The target was the phosphate-specific transport system accessory protein PhoU, from Bacillota.

Target sequence: MVRHAFDVSLENLNLDLVRMASAVEKSIDQSILALKNKDIELAKKVVEEDDIIDDMNAEIEAKCIRLIATQQPLAKDLRLITSILKMITDLERIADQSADISELMLNIREEDYIKPLIDVPKAAEVAREMVKEAIDAYVNKDVELAKKVCKKDEIVDEYYETILMDLKNLMKKNPDNIEQGIILIQVAKYIERISDHATNLAEWVIYIITGKHETLNF

Starting nanobody, numbered sequentially along the chain: QWQLVESGGGLVQAGGSLRLSCTASGFTNPIYFRGWYRQTAGNEREWVAFILRSGEIDYADSVEGRFTISRDNAKNTVYLQMNSLKPEDTAVYYCAALVFGEEIHLLKFYWGQGTPVTVSS

This is the structural model for those sequences.
């Protein structure tokens, strides 16, 4: 009887995690769409709706801790609940970075961008795919997909270096480009941070499945 | 190093009151949870009351309405006010914290030494 209720609670946590991840993916997409289109109202919406994701995080955390406090789970159940706690931390940070991108866009005063935004949306799409794939790997217990996500971080890093170099060159050519150039460099950095957190998600998925966390080297 | 120090236990007549306290120190990682558990001879520890870092509080059914958990963040202390005590509340009461351990891939319970409470009929 108690074990059945515990299994139902774990399944509800899984559903909550998937819902939170979907909201985070939407936040990434909308922050980049707002940036591409200079859509002030969409950017404000992304910033405002981050509170919904914060609420999801708090609710899932409370559910995880209540299960540990009342059931005192051991072994793989504790590993699962602990990993969910770590994953929601990374998801919340991804959402924060998405909201920060929209706040940075709202500070750009010029009507036109100093360059076409080509590599920034491409890097963001890779980062969003990494989040989706990490959660798909969680749902399907797919270690190989999780490892693929970890490797995709290199693609975003390469985009970041290219974007950084291009913007530095534009700032060198015309000092009037410096203010917007700094903002766009920071946008690229936030996308790189999103991919770092998506890598953490995938590492937690590997830990749930295998019992080994690759960054902790035991 | 980390410490959880309980106080306030003792002997009391049924219907009486006691106030337990637990002061935490030396934890380097965030504390997700502070709580009280109790253990009678030959039984597993059972949860009594807890407060999450969010401030949310829960009580076991057997103590709800009689016990109150509270915290003083400035003193890093949690309290358990136990009113309308019954003989079945007789146990060793343990303060607990839930924190990531030094090998930070698992949450761990950290326990105080326990404080005996005896409720005589």
């Amino acid at each position: 009887m108690v074990r059945h209720a515990f299994d139902v609670s774990l399944e509800n946590l899984n559903l909550d995690l998937v819902r939170m991840a979907s909201a985070v993916e939407k936040s990434i997409d909308q922050s980049i769409l707002a940036l591409k289109n200079k859509d002030i109202e969409l950017a404000k919406k992304v910033v405002e709706e981050d509170d919904i994701i914060d609420d999801m995080n708090a609710e899932i955390e409370a559910k995880c801790i209540r299960l540990i406090a009342t059931q005192q789970p051991l072994a793989k159940d504790l590993r699962l609940i602990t990993s969910i706690l770590k994953m929601i931390t990374d998801l919340e940070r991804i959402a924060d970075q998405s909201a920060d991108i929209s706040e940075l866009m709202l500070n750009i005063r010029e009507e036109d961008y100093i360059k076409p935004l080509i590599d920034v949306p491409k890097a963001a799409e890779v980062a969003r795919e990494m989040v989706k794939e990490a959660i798909d790997a969680y749902v399907n217990k797919d270690v190989e997909l999780a490892k693929k996500v970890c490797k995709k971080d290199e693609i975003v890093d390469e985009y970041y270096e290219t974007i950084l170099m291009d913007l530095k060159n534009l700032m060198k050519k015309n000092p009037d480009n410096i203010e917007q150039g700094i903002i766009l460099i920071q946008v690229a950095k936030y996308i790189e941070r999103i991919s770092d957190h998506a890598t953490n998600l995938a590492e937690w998925v590997i830990y749930i499945i295998t019992g080994k966390h690759e960054t902790l080297n035991f | 190093q980390w410490q959880l120090v309980e106080s306030g236990g003792g002997l009391v007549q049924a219907g009486g009151s006691l106030r337990l306290s637990c002061t935490a120190s030396g934890f380097t990682n965030p504390i997700y949870f502070r709580g009280w558990y109790r253990q009678t001879a030959g039984n597993e520890r059972e949860w009594v009351a807890f407060i999450l870092r969010s401030g949310e509080i829960d009580y076991a059914d057997s103590v709800e309405g009689r016990f109150t958990i509270s915290r003083d963040n400035a003193k890093n202390t949690v309290y358990l006010q136990m009113n309308s005590l019954k003989p079945e509340d007789t146990a060793v009461y343990y303060c607990a914290a839930l924190v990531f351990g030094e090998e930070i891939h698992l949450l761990k319970f950290y326990w105080g030494q326990g404080t005996p409470v005896t409720v005589s009929s």

All structures and binding outcomes described here were predicted by computation, and none was measured.

Trial 1 changed the nanobody's leucine 52 to tryptophan in CDR2, where the leucine rested against the target's helical Ala62 and Ile65. By the score, the variant was far inferior to the starting design, which remained the reference, the best design so far. No reliable binding pose emerged, perhaps because an indole was too bulky for a spot so close to the helix.

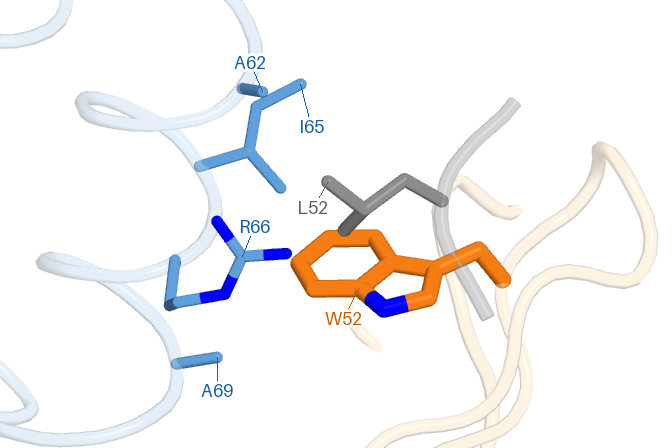
Leucine 52 to tryptophan near target Ala62, Ile65, Arg66 and Ala69, with the old side chain gray, the new one orange and target residues blue. Only one of the repeated predictions is pictured each time, with dashes for its possible hydrogen bonds; some don't hold up in repeat predictions, and the text doesn't count them.

Trial 2 combined aspartate 58 to glutamate in CDR2 with phenylalanine 109 to leucine in CDR3. Asp58 had formed a salt bridge with target Arg66, while Phe109 lay against target Ile68 and Gln72. The pair scored as far inferior and could not be placed with confidence. Either the longer acid or the loss of the aromatic ring could have been responsible.

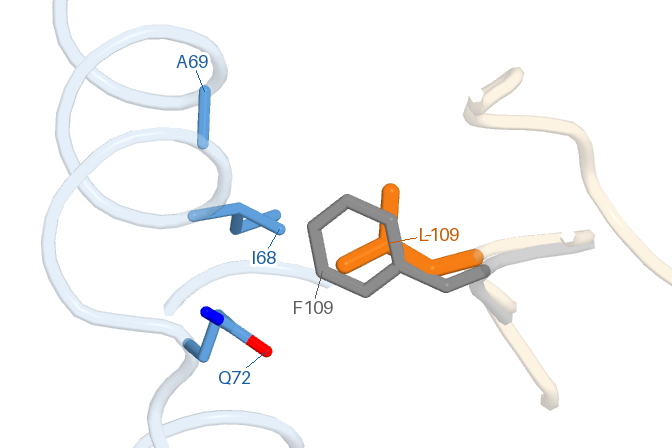
Phenylalanine 109 to leucine beside target Ile68, Ala69 and Gln72.

In trial 3, the change was leucine 107 to proline, at a CDR3 position that only grazed target Ile65, Ile68, Leu78, Thr82 and Leu85. The result was far inferior to the reference, with no dependable pose. Proline restricts the backbone and lacks an amide hydrogen, so it may have distorted the loop over this largely hydrophobic patch.

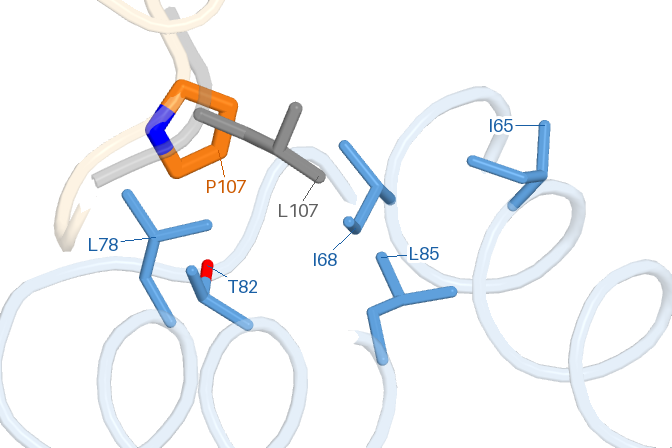
Leucine 107 to proline among target Ile65, Ile68, Leu78, Thr82 and Leu85.

Trial 4 changed phenylalanine 109 to tryptophan, enlarging the ring that met target Ile68 and Gln72. This variant was far inferior by the score, and its placement was uncertain. Together with trial 2, it suggested a site fitted to the size and shape of phenylalanine, although leucine had not been tested alone.

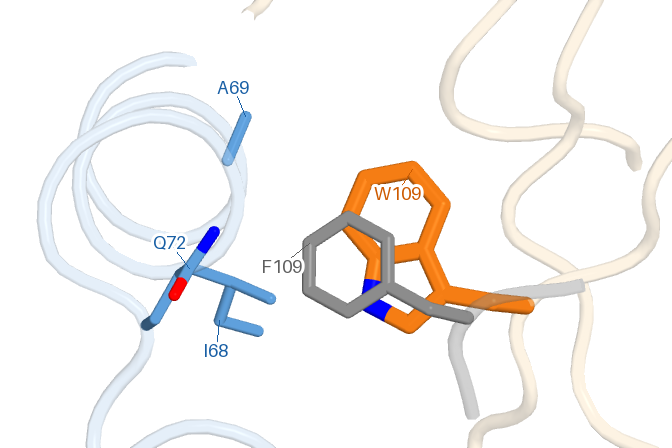
Phenylalanine 109 to tryptophan beside target Ile68, Ala69 and Gln72.

Trial 5 took leucine 98 to glutamine in CDR3, where the leucine contacted target Ile65 and Ile68. The score marked it as far inferior, and no convincing complex was modelled. A polar amide was probably a poor partner for two isoleucine side chains, which offered it no hydrogen bonds.

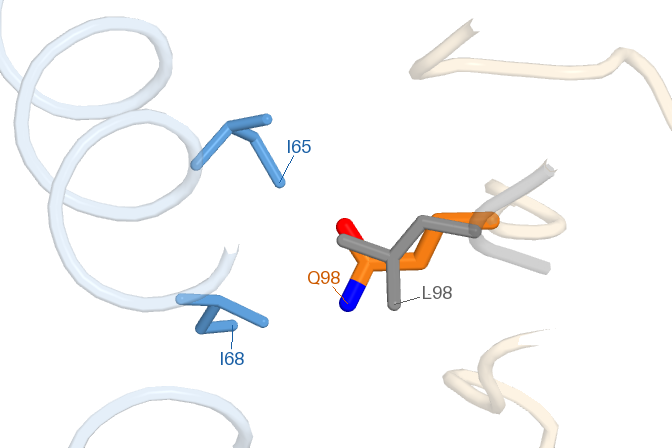
Leucine 98 to glutamine, overlaid on the earlier design's pose, with target Ile65 and Ile68.

Trial 6 changed histidine 105 to asparagine, replacing a CDR3 residue that leaned on target Tyr207. The variant scored about level with the reference and was not kept. Asn105 touched target Trp204 instead, so one aromatic neighbour seemed to have been traded for another of similar value.

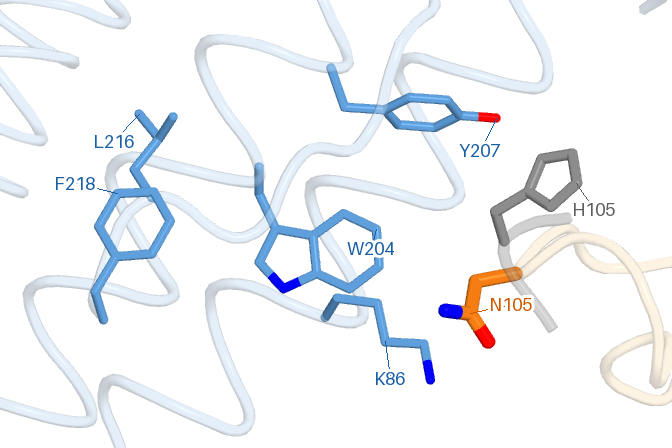
Histidine 105 to asparagine near target Trp204, Tyr207 and Leu216.

Trial 7 paired aspartate 58 to glycine with valine 99 to alanine. Asp58 had bridged to target Arg66, whereas Val99 in CDR3 had no consistent target contact. The design came out far inferior and lacked a trustworthy pose. Loss of the charge pair was a plausible cause, though the two changes were not separated.

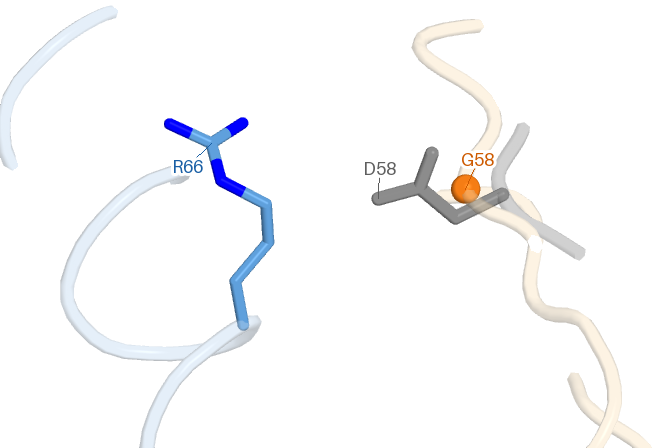
Aspartate 58 to glycine opposite target Arg66.

In trial 8, leucine 106 to methionine altered a CDR3 residue that lightly brushed target Arg79, Thr82 and Tyr207. By the score it was comparable to the reference, which stayed in place. Met106 settled against target Leu78, and the two similarly sized hydrophobic side chains appeared to serve about equally well.

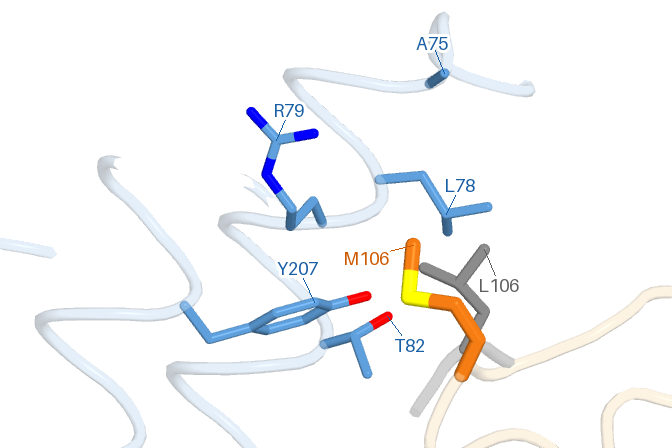
Leucine 106 to methionine near target Leu78, Arg79, Thr82 and Tyr207.

Trial 9 changed histidine 105 to proline, at the contact with target Tyr207. The variant was superior by the score and became the reference. Pro105 lay against both Trp204 and Tyr207 of the target. Next to it, nanobody Leu106 now pressed on target Thr82, and nanobody Leu107 gained a backbone hydrogen bond to that threonine. The nonpolar ring may have suited the aromatic pair while steadying the loop.

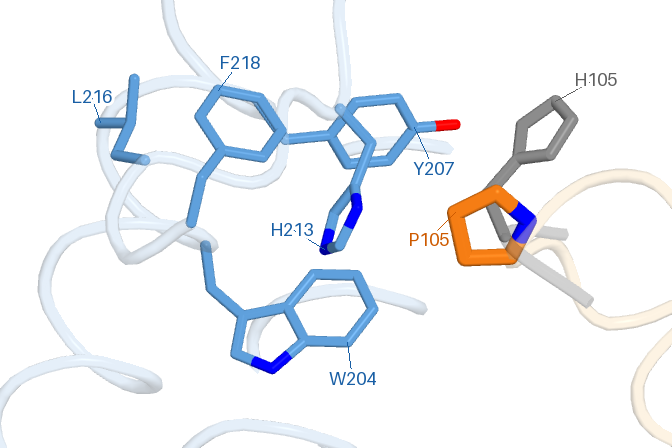
Histidine 105 to proline near target Trp204, Tyr207, Leu216 and Phe218.

Trial 10 joined aspartate 58 to alanine with phenylalanine 100 to glycine. Asp58 had sat against target Arg66 in a salt bridge, and Phe100 in CDR3 had covered target Thr82 and Lys86. Against the new reference the variant was far inferior, with no well-defined pose. It had given up both a charge and a broad packing surface, and either loss could have mattered.

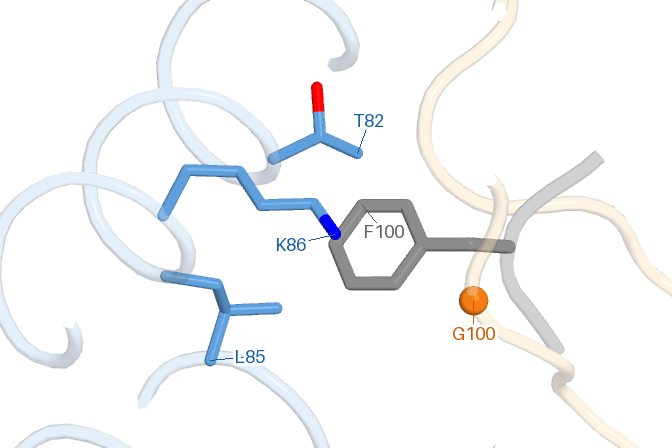
Phenylalanine 100 to glycine beside target Thr82, Leu85 and Lys86.

Trial 11 changed leucine 52 to tyrosine, where the leucine now touched target Ala62, Ile65 and Arg66. A far inferior score followed, and the nanobody could not be reliably positioned. As with tryptophan, the likeliest explanation was too little room for a large aromatic group.

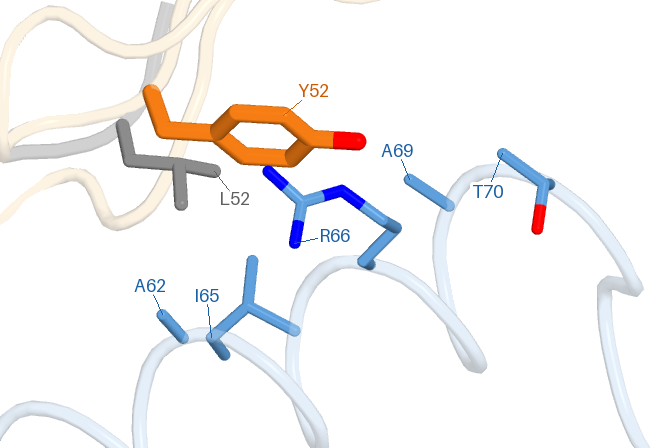
Leucine 52 to tyrosine near target Ala62, Ile65, Arg66, Ala69 and Thr70.

In trial 12, valine 99 to serine replaced a residue with no lasting hold on the target. The score was essentially unchanged, and the reference kept its valine. Ser99 made no regular contact either, which probably explained the tolerance and hinted that trial 7 had suffered mainly at position 58.

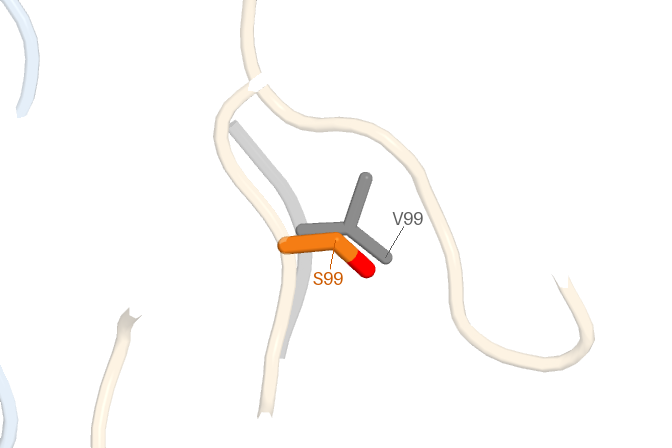
Valine 99 to serine, with no target residue close enough to be drawn.

Trial 13 combined arginine 53 to histidine with proline 105 to valine. Arg53 in CDR2 had formed a salt bridge with target Glu61, and Pro105 had rested on target Trp204 and Tyr207. The combination proved far inferior by the score and yielded no credible pose. Histidine, shorter and mostly neutral, was unlikely to preserve the bridge, but this trial alone could not apportion the loss.

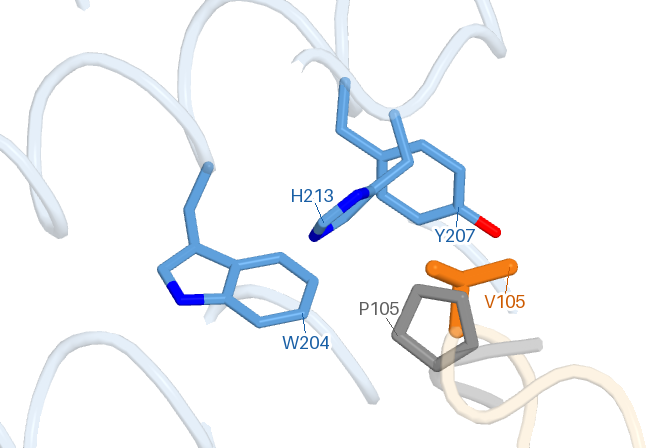
Proline 105 to valine beside target Trp204, Tyr207 and His213.

Trial 14 took tyrosine 32 to asparagine in CDR1, where the ring lay across target Glu61 and Ile65. It scored as far inferior to the reference, and the binding arrangement was unresolved. The small polar amide presumably could not cover the same stretch of helix.

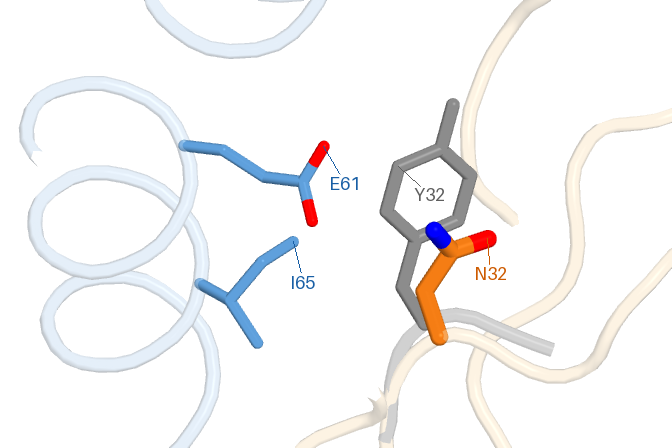
Tyrosine 32 to asparagine, overlaid on the earlier design's pose, with target Glu61 and Ile65.

Trial 15 changed phenylalanine 33 to methionine in CDR1, where the ring touched target Ile65 and Ala69. By the score this design was far superior, and it became the reference, carrying Met33 and Pro105. Met33 contacted only target Ile65, and the backbone hydrogen bond between nanobody Leu107 and target Thr82 disappeared, so the contacts did not explain the gain. A slimmer, flexible side chain may have relieved crowding.

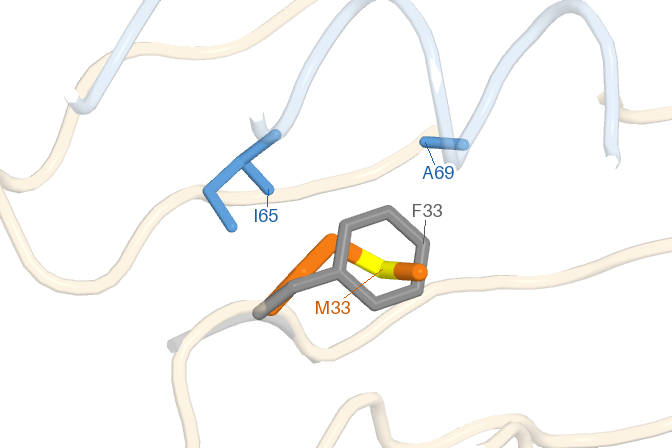
Phenylalanine 33 to methionine beside target Ile65 and Ala69.

Trial 16 paired glycine 101 to aspartate with proline 105 to valine, both in CDR3. Gly101 had no persistent target contact, while Pro105 now reached target Trp204, Tyr207, Leu216 and Phe218. The pair was superior by the score, and both changes entered the reference.

Val105 kept the first three contacts and added a backbone hydrogen bond to target Tyr207, whereas Asp101 found no steady partner on the target. Elsewhere in the nanobody, Phe100 reached target Trp204, Leu107 regained its hydrogen bond to target Thr82, and Leu106 stopped packing against that threonine. Valine has the amide hydrogen that proline lacks, which might have allowed the new bond, but neither change could be credited alone. Its acceptance here suggested that histidine at position 53 had been the greater problem in trial 13.

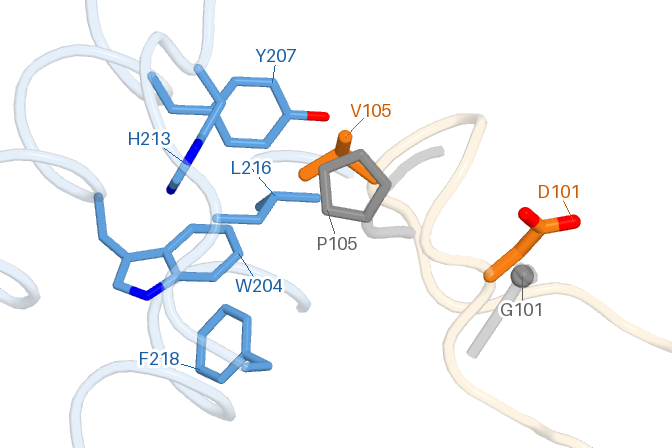
Proline 105 to valine and glycine 101 to aspartate, with target Trp204, Tyr207, Leu216 and Phe218.

Trial 17 changed phenylalanine 50 to tryptophan in CDR2, where the ring sat against target Arg66, Ala69 and Thr70. The variant was far inferior by the score, so the reference stood. Trp50 kept the first two contacts but lost Thr70. Nanobody Trp47 also parted from that threonine, nanobody Asp58 no longer packed against target Arg66, and nanobody Arg45 lost its backbone hydrogen bond to target Gln72. The larger ring may have wedged this face away from the target.

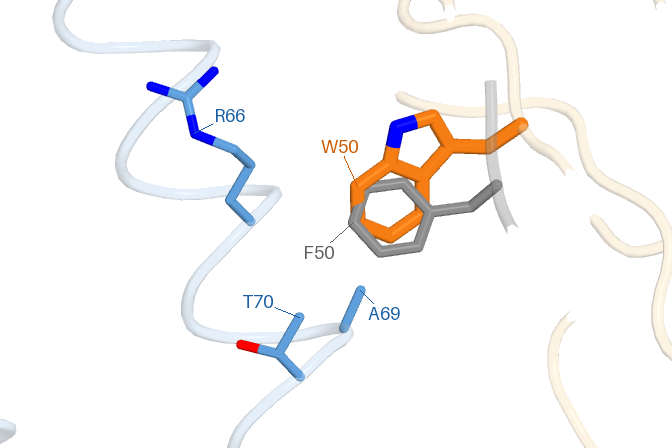
Phenylalanine 50 to tryptophan beside target Arg66, Ala69 and Thr70.

The best design overall came from trial 16 and carried phenylalanine 33 to methionine, glycine 101 to aspartate and histidine 105 to valine. It was far superior to the start by the score, and its interface was predicted with confidence.

Final sequence: QWQLVESGGGLVQAGGSLRLSCTASGFTNPIYMRGWYRQTAGNEREWVAFILRSGEIDYADSVEGRFTISRDNAKNTVYLQMNSLKPEDTAVYYCAALVFDEEIVLLKFYWGQGTPVTVSS

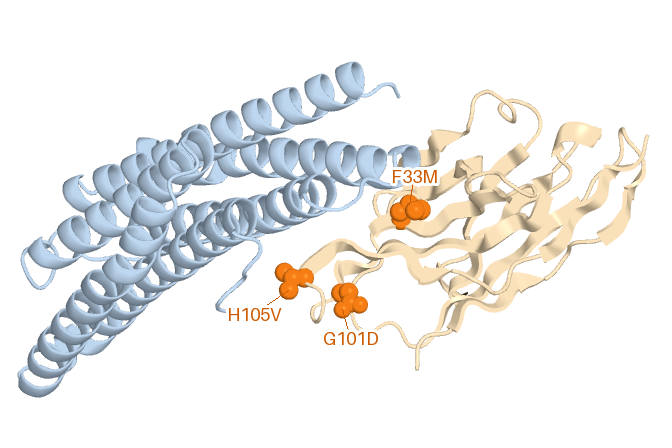
The whole final complex, with the target pale blue, the nanobody pale orange and the side chains that differ from the start as orange spheres.

The predictions favored a binder that covered the target helix from Glu61 to Thr70 with closely fitted side chains. On the nanobody, that meant aromatic Tyr32, Phe50 and Phe109, aliphatic Leu52 and Leu98, and flexible methionine in preference to phenylalanine at 33. Complementary charges bordered this patch, with Arg53 facing target Glu61, and Glu56 and Asp58 facing target Arg66, although none was tested alone. Framework Tyr37, Arg45 and Trp47 met target Ala69, Gln72 and Thr70, respectively.

In CDR3, the favored design placed hydrophobic Phe100, Leu106 and Leu107 along target Leu78 to Lys86. It also set a compact nonpolar residue at 105 against target Trp204 and Tyr207, where proline helped alone and valine in company with Asp101. Serine at 99 and methionine at 106 made little difference. The predictions argued against larger aromatics at nanobody positions 50, 52 and 109, polar amides at 32 and 98, proline at 107 and, less certainly, disturbing the salt bridges made by Arg53 and Asp58.